The starting design is a nanobody directed at a ferritin-like domain-containing protein from an Actinomycetota bacterium. All structures here are computed, as is every gain, loss or unchanged result.

Target: MSTAIQAALAGEYAAIYAYGRAGGRLTADQDVALLHLSVHRTVRDTLRQWLLDDDEQPAPPAAAYTLPGPVNSDRQARELLALVELRLIPLYTELIAEQFEEPQRRRRAVREVRDCALRAQSWGAPGQAFPWPTDLAAPSAPS

Starting nanobody: DVQLVESGGGLVQPGGSLRLSCAASESISGTILMAWYRQGPGEQRELVAVILNGGITVYADSVKGRFTISRDNAKNMVYLLMSNLRPEDTAVYYCNREGQPPWGQGTQVTVSS

Predicted structure:
């Protein structure tokens, strides 16, 4: 059972949802948000394939997610996008540790840590401490 | 394999400060990610802080505003400056390169009145 890959996958699902909610509130840089969204979709697909290669079933995304705060302005949108990127970093750090015998996966996860940090800075993050959740944004309670 | 030796732990009162040091046996200038972890009594090891070669840092919510990670590539050192320490910070603290074994022995931090 690949606990860290599933956690990172869940984090990518939440990031994709967050980009969808934030994109409509940005006053500029919508093209950047679309590029970042496309990266998260690619990483999601990569993580799903790693699970399938390990004969594991990728967990499905939730229908919706509870965001950590309101997204009613450009500033709030940028804060949300910075937050989701920073919250992915510990998930990929744990993935690196879990997959230490998989050098290609480890190298990819190291790149993801760096890229998440850089994307967070681009949205205005100053390198703050953030929660280390396994559930980056809680799924809405499905029936 | 890179050897990492942690030091600087000790007994400190709540509200106190400590600076942990981590000496690496090889150059860390090419290492993208250095981190501090901790493991409290009866707890699982948890990630505390991360620093990338470019200087970007990320912290666990439980330590934000109180802990500062830094690295000095020229000296092959990683540091954790801990301030306003609390009893729940009591743990063995480990320095680590990119989440990889082997883990060092760590350095004990005890926060007690």
């Amino acid at each position: 059972m690949s606990t860290a890959i599933q956690a990172a996958l869940a984090g990518e699902y939440a990031a994709i949802y967050a980009y969808g909610r934030a994109g409509g509130r940005l006053t500029a840089d919508q093209d950047v948000a679309l590029l970042h969204l496309s990266v998260h979709r690619t990483v999601r697909d990569t993580l799903r394939q790693w699970l399938l290669d390990d004969d594991e079933q990728p967990a499905p995304p939730a229908a919706a997610y509870t965001l950590p705060g309101p997204v009613n302005s450009d500033r709030q949108a940028r804060e949300l996008l910075a937050l989701v990127e920073l919250r992915l970093i510990p998930l990929y750090t744990e993935l690196i540790a879990e997959q230490f015998e998989e050098p290609q996966r480890r190298r990819r996860a190291v790149r993801e840590v760096r890229d998440c940090a850089l994307r967070a800075q681009s949205w205005g993050a100053p390198g703050q401490a953030f929660p280390w959740p396994t559930d980056l944004a809680a799924p809405s309670a499905p029936s | 394999d890179v050897q990492l030796v942690e030091s600087g732990g000790g007994l400190v009162q709540p509200g106190g400060s400590l600076r942990l040091s981590c000496a690496a046996s090889e150059s860390i200038s090419g290492t993208i990610l250095m981190a501090w972890y901790r493991q409290g009594p009866g707890e699982q090891r948890e990630l505390v802080a991360v620093i990338l070669n470019g200087g970007i840092t990320v912290y666990a919510d439980s330590v934000k505003g109180r802990f500062t990670i830094s690295r000095d590539n020229a000296k092959n050192m990683v540091y954790l400056l801990m301030s306003n320490l609390r009893p729940e910070d009591t743990a063995v603290y480990y320095c680590n390169r990119e989440g990889q074994p082997p883990w060092g022995q760590g350095t004990q931090v005890t926060v007690s009145s």

Numbering runs sequentially along each chain, without an antibody scheme. The nanobody lies across a largely nonpolar helical surface. In CDR1, Ile32 and Leu33 meet the target's Val110 and Val113. In CDR2, Leu52, Ile56 and Val58 cover target residues including Ile89, Val113 and Ala117. Framework Leu47 rests on the target's Pro90, Thr93 and Trp132, while CDR3 reaches its Phe100 and Arg106.

Each step mutates the nanobody and is compared with the reference, the best design so far. Mutated residues are always the binder's, and the residues they touch are the target's.

The first step, I56V, shortens a CDR2 side chain that touches Ala117 and Gln121. Predicted affinity is lower. The variant cannot be placed reliably, so its contacts are unknown, but valine may be too short to fill this spot.

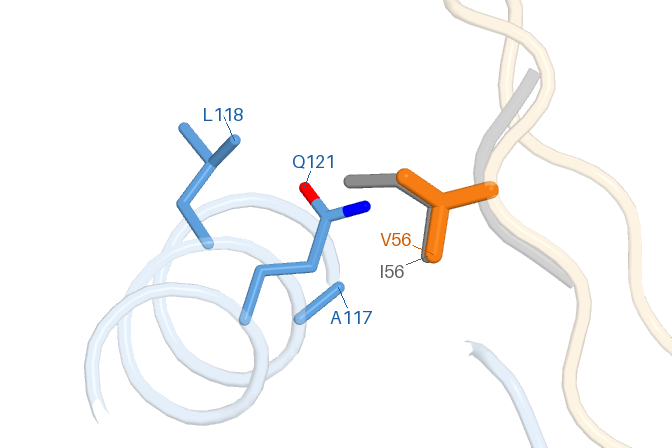
I56V overlaid on the reference pose near Ala117 and Gln121, with the old side chain gray, the new one orange and target residues blue. The close-ups each come from a single predicted structure, whose polar contacts are dashed; the description keeps to bonds found in a majority of the models.

L33F puts an aromatic ring in CDR1, where leucine touches only Val113. Predicted affinity is higher, and this becomes the reference. Phe33 spans Thr93, Ile96 and Val113, and its broader nonpolar face probably covers the patch better. The pose also shifts: the binder's Tyr37 gains a hydrogen bond to the backbone of target Thr93, while its Leu47 and Val58 leave target Trp132.

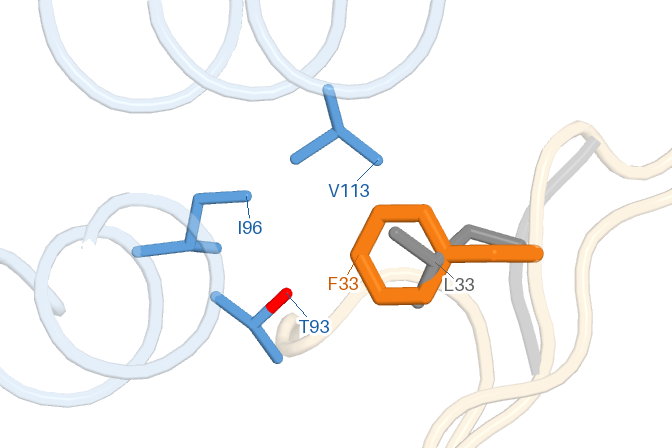
L33F beside Thr93, Ile96 and Val113, with the old binder overlaid on the new pose.

Next door, I32Y replaces an isoleucine that now leans against Arg114. The result is a much lower predicted affinity. No dependable pose emerges, though a large ring with a polar tip may fit poorly here.

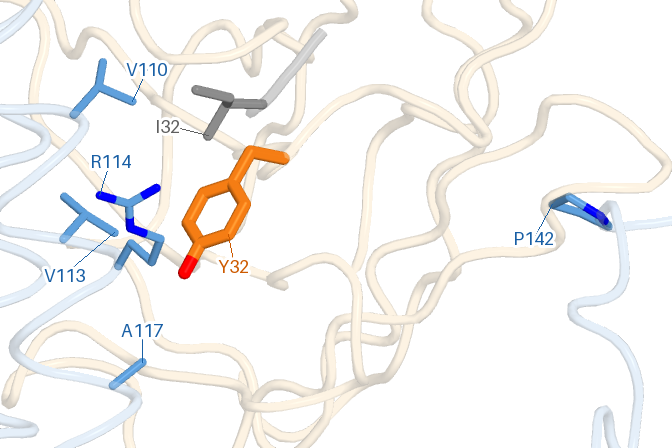
I32Y near Val110, Val113 and Arg114.

The next step combines I32G with E98Y and P101L in CDR3. Ile32 touches Arg114, Glu98 touches Val110, and Pro101 grazes Arg106. Predicted affinity falls far below the reference, and the placement is uncertain. Glycine removes a contacting side chain and losing proline may loosen CDR3, but the effects cannot be separated.

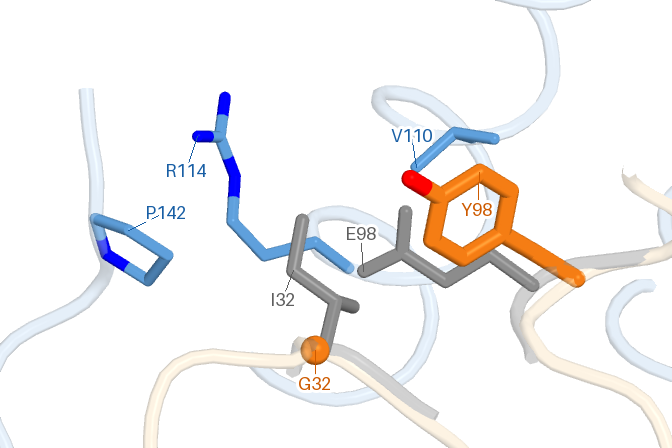
E98Y and I32G overlaid on the reference pose near Val110 and Arg114.

V58K introduces a charge in CDR2, where valine sits against Ile89 and Pro90. Predicted affinity is much lower. There is no trustworthy pose to inspect, but a long, charged lysine plausibly suits these nonpolar neighbours badly.

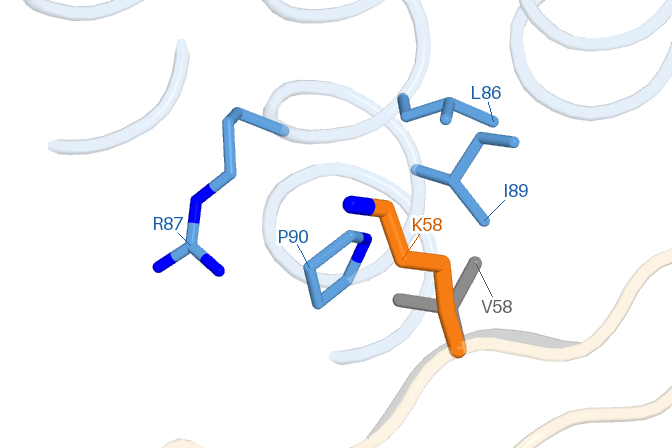
V58K overlaid on the reference pose near Ile89 and Pro90.

L52V trims a CDR2 leucine that contacts Ile89, Val113 and Ala117. Predicted affinity is much higher, making this the reference, with Phe33 retained. Val52 keeps Val113 and Ala117. The backbone of binder Gly54 now hydrogen-bonds to target Gln121, and binder Ile56 reaches target Ala125. The smaller side chain seems to let the loop settle, outweighing losses elsewhere that include the binder's Tyr37 hydrogen bond.

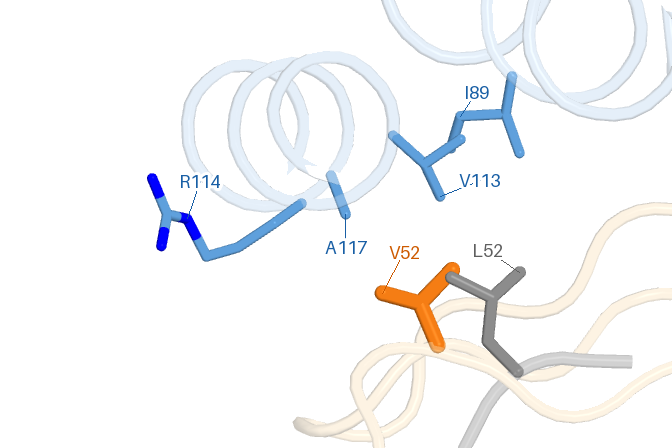
L52V beside Ile89, Val113 and Ala117.

I56L moves the branch point of a side chain that now touches Leu86, Ala117, Gln121 and Ala125. This lowers predicted affinity. Leu56 keeps only Leu86 and Ala117, and the binder's Gly54 loses its hydrogen bond. Since valine also fell short, both the length and the shape of isoleucine appear to matter.

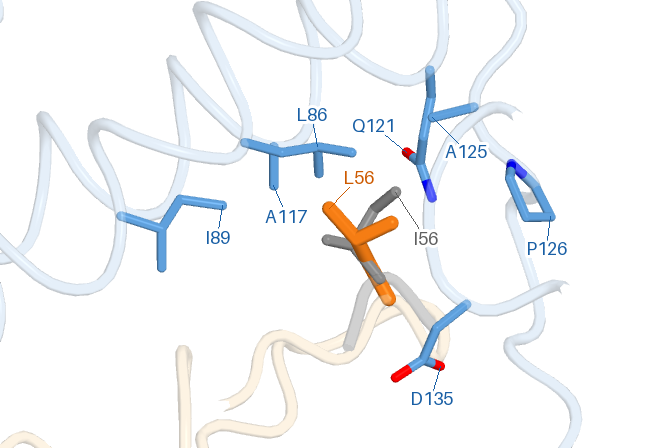
I56L among Leu86, Ala117, Gln121 and Ala125.

V58P places proline at the position that meets Ile89 and Pro90. Predicted affinity ends up far lower. Both contacts survive, but binder Ile56 loses target Ala125. Proline restricts the backbone and lacks an amide hydrogen, so it may distort the strand supporting CDR2.

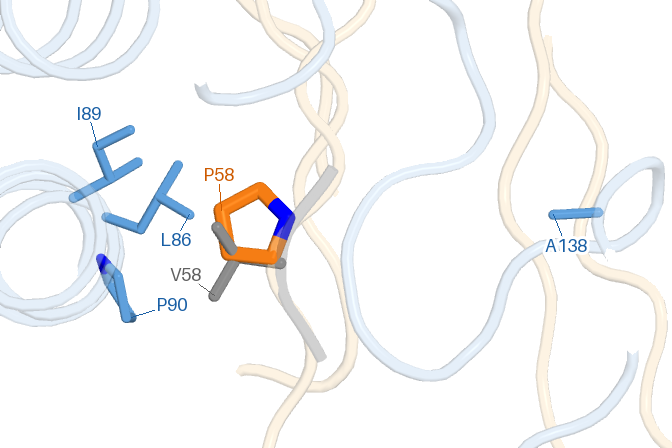
V58P beside Ile89 and Pro90.

F33I, I56Y and Q100D come together. Phe33 covers Thr93, Ile96 and Val113, Ile56 lies between Leu86, Ala117, Gln121 and Ala125, and the binder's Gln100 brushes Ile96, Arg106 and Val110. Predicted affinity is much lower, with no reliable docking. Removing the ring at 33, crowding 56 or adding a charge at 100 could each contribute.

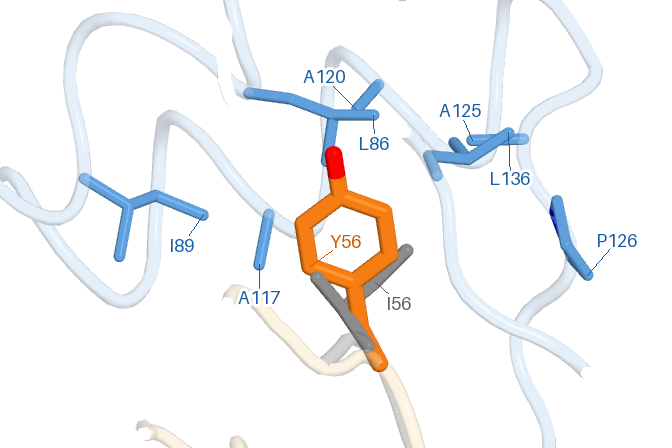
I56Y overlaid on the reference pose near Leu86, Ala117 and Ala125.

T31V changes a CDR1 residue with no lasting target contact. Predicted affinity is about the same, and the reference stays. The pose shifts, but Val31 also stays clear of the target, which likely explains the small consequence.

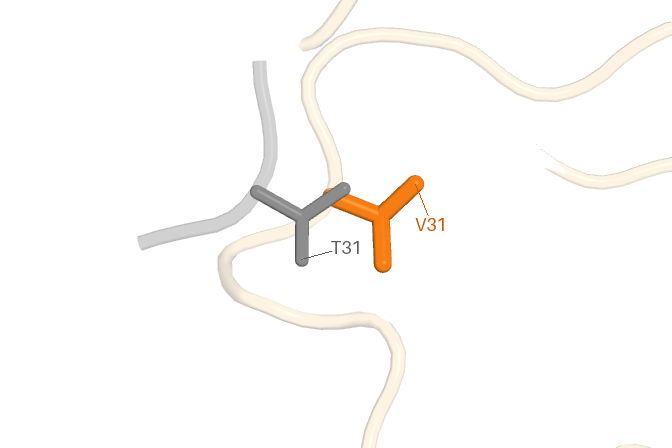
T31V, with no target residue close enough to draw.

G30K, V52L and I56L form the next step. Gly30 in CDR1 has no steady partner, Val52 touches Val113 and Ala117, and Ile56 holds its usual site by Gln121. Together they give a far lower predicted affinity. Lys30 finds no partner, Leu52 keeps valine's contacts, and Leu56 trades Gln121 and Ala125 for a backbone hydrogen bond to Gly127. The binder's Tyr37 hydrogen bond returns while that of its Gly54 disappears. Each leucine was the poorer option in a single comparison, so both are plausible causes.

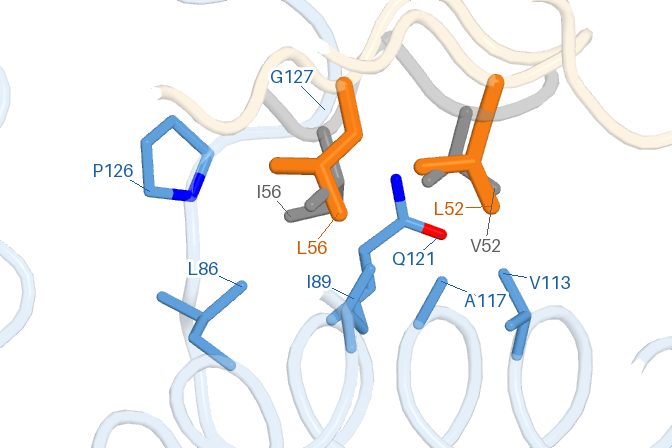
I56L and V52L near Leu86, Val113, Ala117 and Gly127.

I32Y is tried on the current reference, where isoleucine touches Val110 and Arg114. Predicted affinity is again much lower. Tyr32 keeps both partners and adds Arg111, so the contacts do not explain the loss.

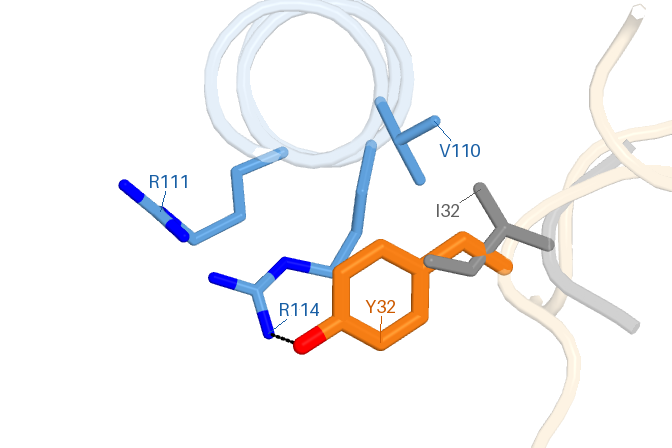
I32Y beside Val110, Arg111 and Arg114.

Another step joins T31V, F33L and Q100E. Thr31 is off the interface, Phe33 lies across Thr93, Ile96 and Val113, and the binder's Gln100 lightly meets Ile96, Arg106 and Val110. Predicted affinity drops far lower, and the pose is unresolved. T31V was neutral alone, so suspicion falls on the lost ring, the added charge or both.

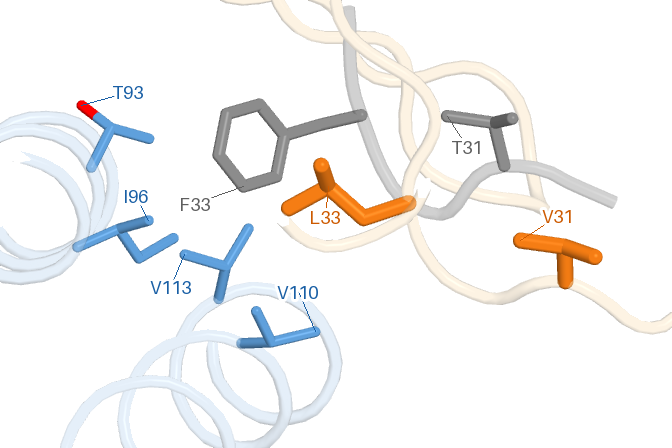
F33L and T31V, with target Thr93, Ile96, Val110 and Val113.

I32L swaps the isoleucine against Val110 and Arg114 for its isomer. Predicted affinity is much lower. Leu32 keeps both contacts and adds Val113, while binder Glu98 loses target Val110. With tyrosine also disfavored, the position may need isoleucine's branching close to the backbone.

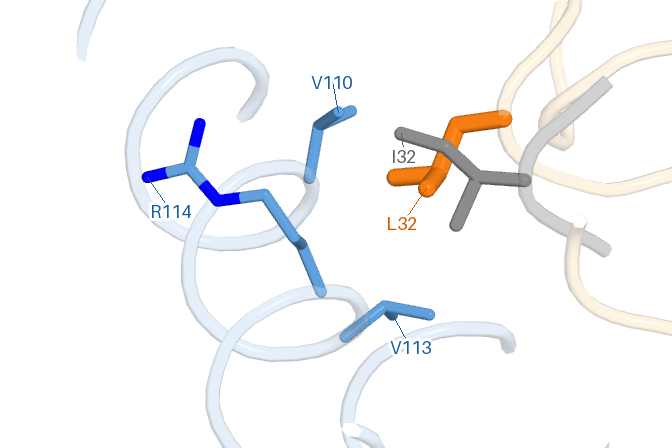
I32L beside Val110, Val113 and Arg114.

F33L is next paired with G54S and G55E in CDR2. Phe33 spans its helical patch, the Gly54 backbone bonds to Gln121, and Gly55 skims Gly127 and Gln128. Predicted affinity comes out lower. Leu33 touches only Thr93, Ser54 has no steady contact, and Glu55 takes over hydrogen bonding to Gln121. Binder Ile56 also loses target Ala125. Reduced coverage at 33 and a less flexible turn may both play a part.

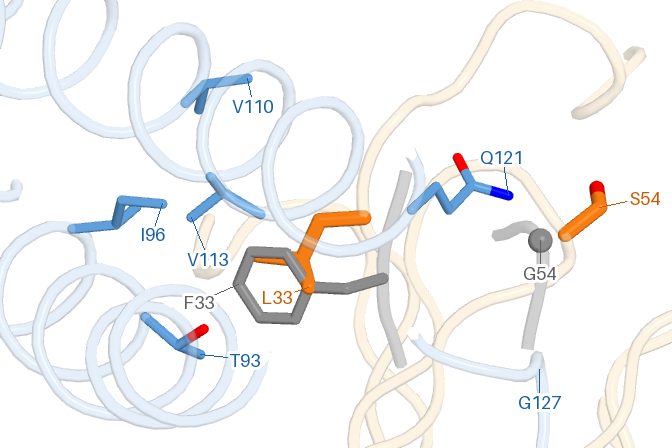
F33L and G54S, with Thr93, Ile96, Val113 and Gln121.

G30S, V50I and Q100Y touch all three CDRs. Gly30 has no steady contact, Val50 only grazes Ile89 and Thr93, and the binder's Gln100 only grazes Ile96, Arg106 and Val110. Predicted affinity is higher, and all three mutations are kept. Ile50 rests against Ile89, Pro90 and Thr93, Tyr100 lies on the target's Ile96, Phe100 and Arg106, and Ser30 remains free. Filling two loosely occupied sites is the likely reason, though no mutation is tested alone.

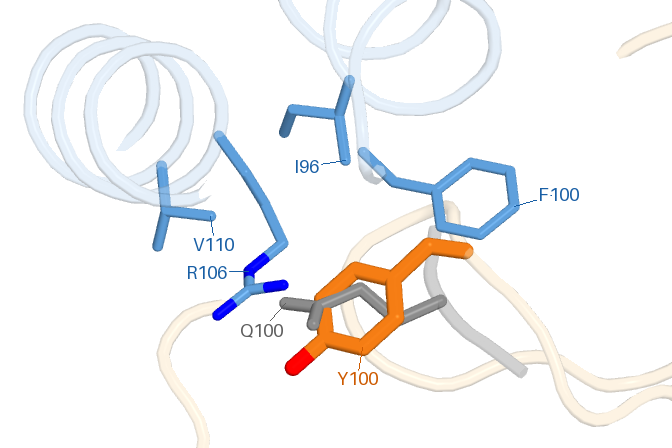
Q100Y beside the target's Ile96, Phe100, Arg106 and Val110.

This is the best design overall. It carries G30S, L33F, V50I, L52V and Q100Y, with a confidently modelled interface and a much higher predicted affinity than the start.

Final nanobody: DVQLVESGGGLVQPGGSLRLSCAASESISSTIFMAWYRQGPGEQRELVAIIVNGGITVYADSVKGRFTISRDNAKNMVYLLMSNLRPEDTAVYYCNREGYPPWGQGTQVTVSS

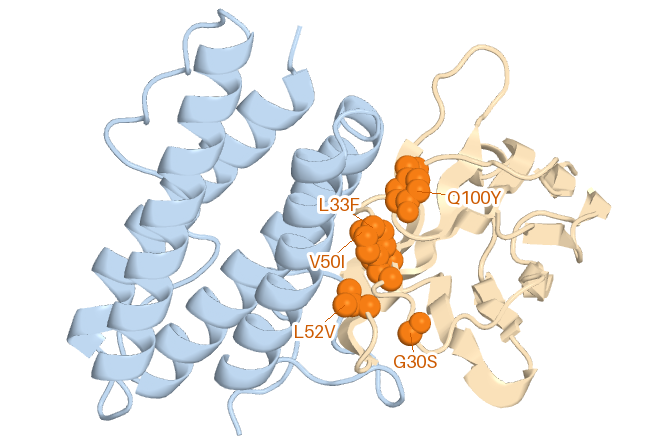
The final complex, with the target pale blue, the binder pale orange and side chains that differ from the start as orange spheres.

For this target, the predictions favor closely fitted nonpolar side chains along the helices. The binder does best with an aromatic Phe33 over Thr93, Ile96 and Val113, and a small Val52 against Val113 and Ala117. Isoleucine is preferred at 32, by Val110 and Arg114, and at 56, between Leu86, Ala117, Gln121 and Ala125. Val58 suits Ile89 and Pro90, and Gly54 offers a backbone hydrogen bond to Gln121. Ile50 and Tyr100 appear to extend the coverage, but are supported only jointly with Ser30.

The predictions disfavor leucine at binder positions 32, 33, 52 and 56, tyrosine at 32, valine at 56, and lysine or proline at 58. Acidic residues at 100 appear only in poorer combinations, so that caution is weaker. Fit seems to matter more than added contacts, since even an isomer that touches more of the target can lower predicted affinity.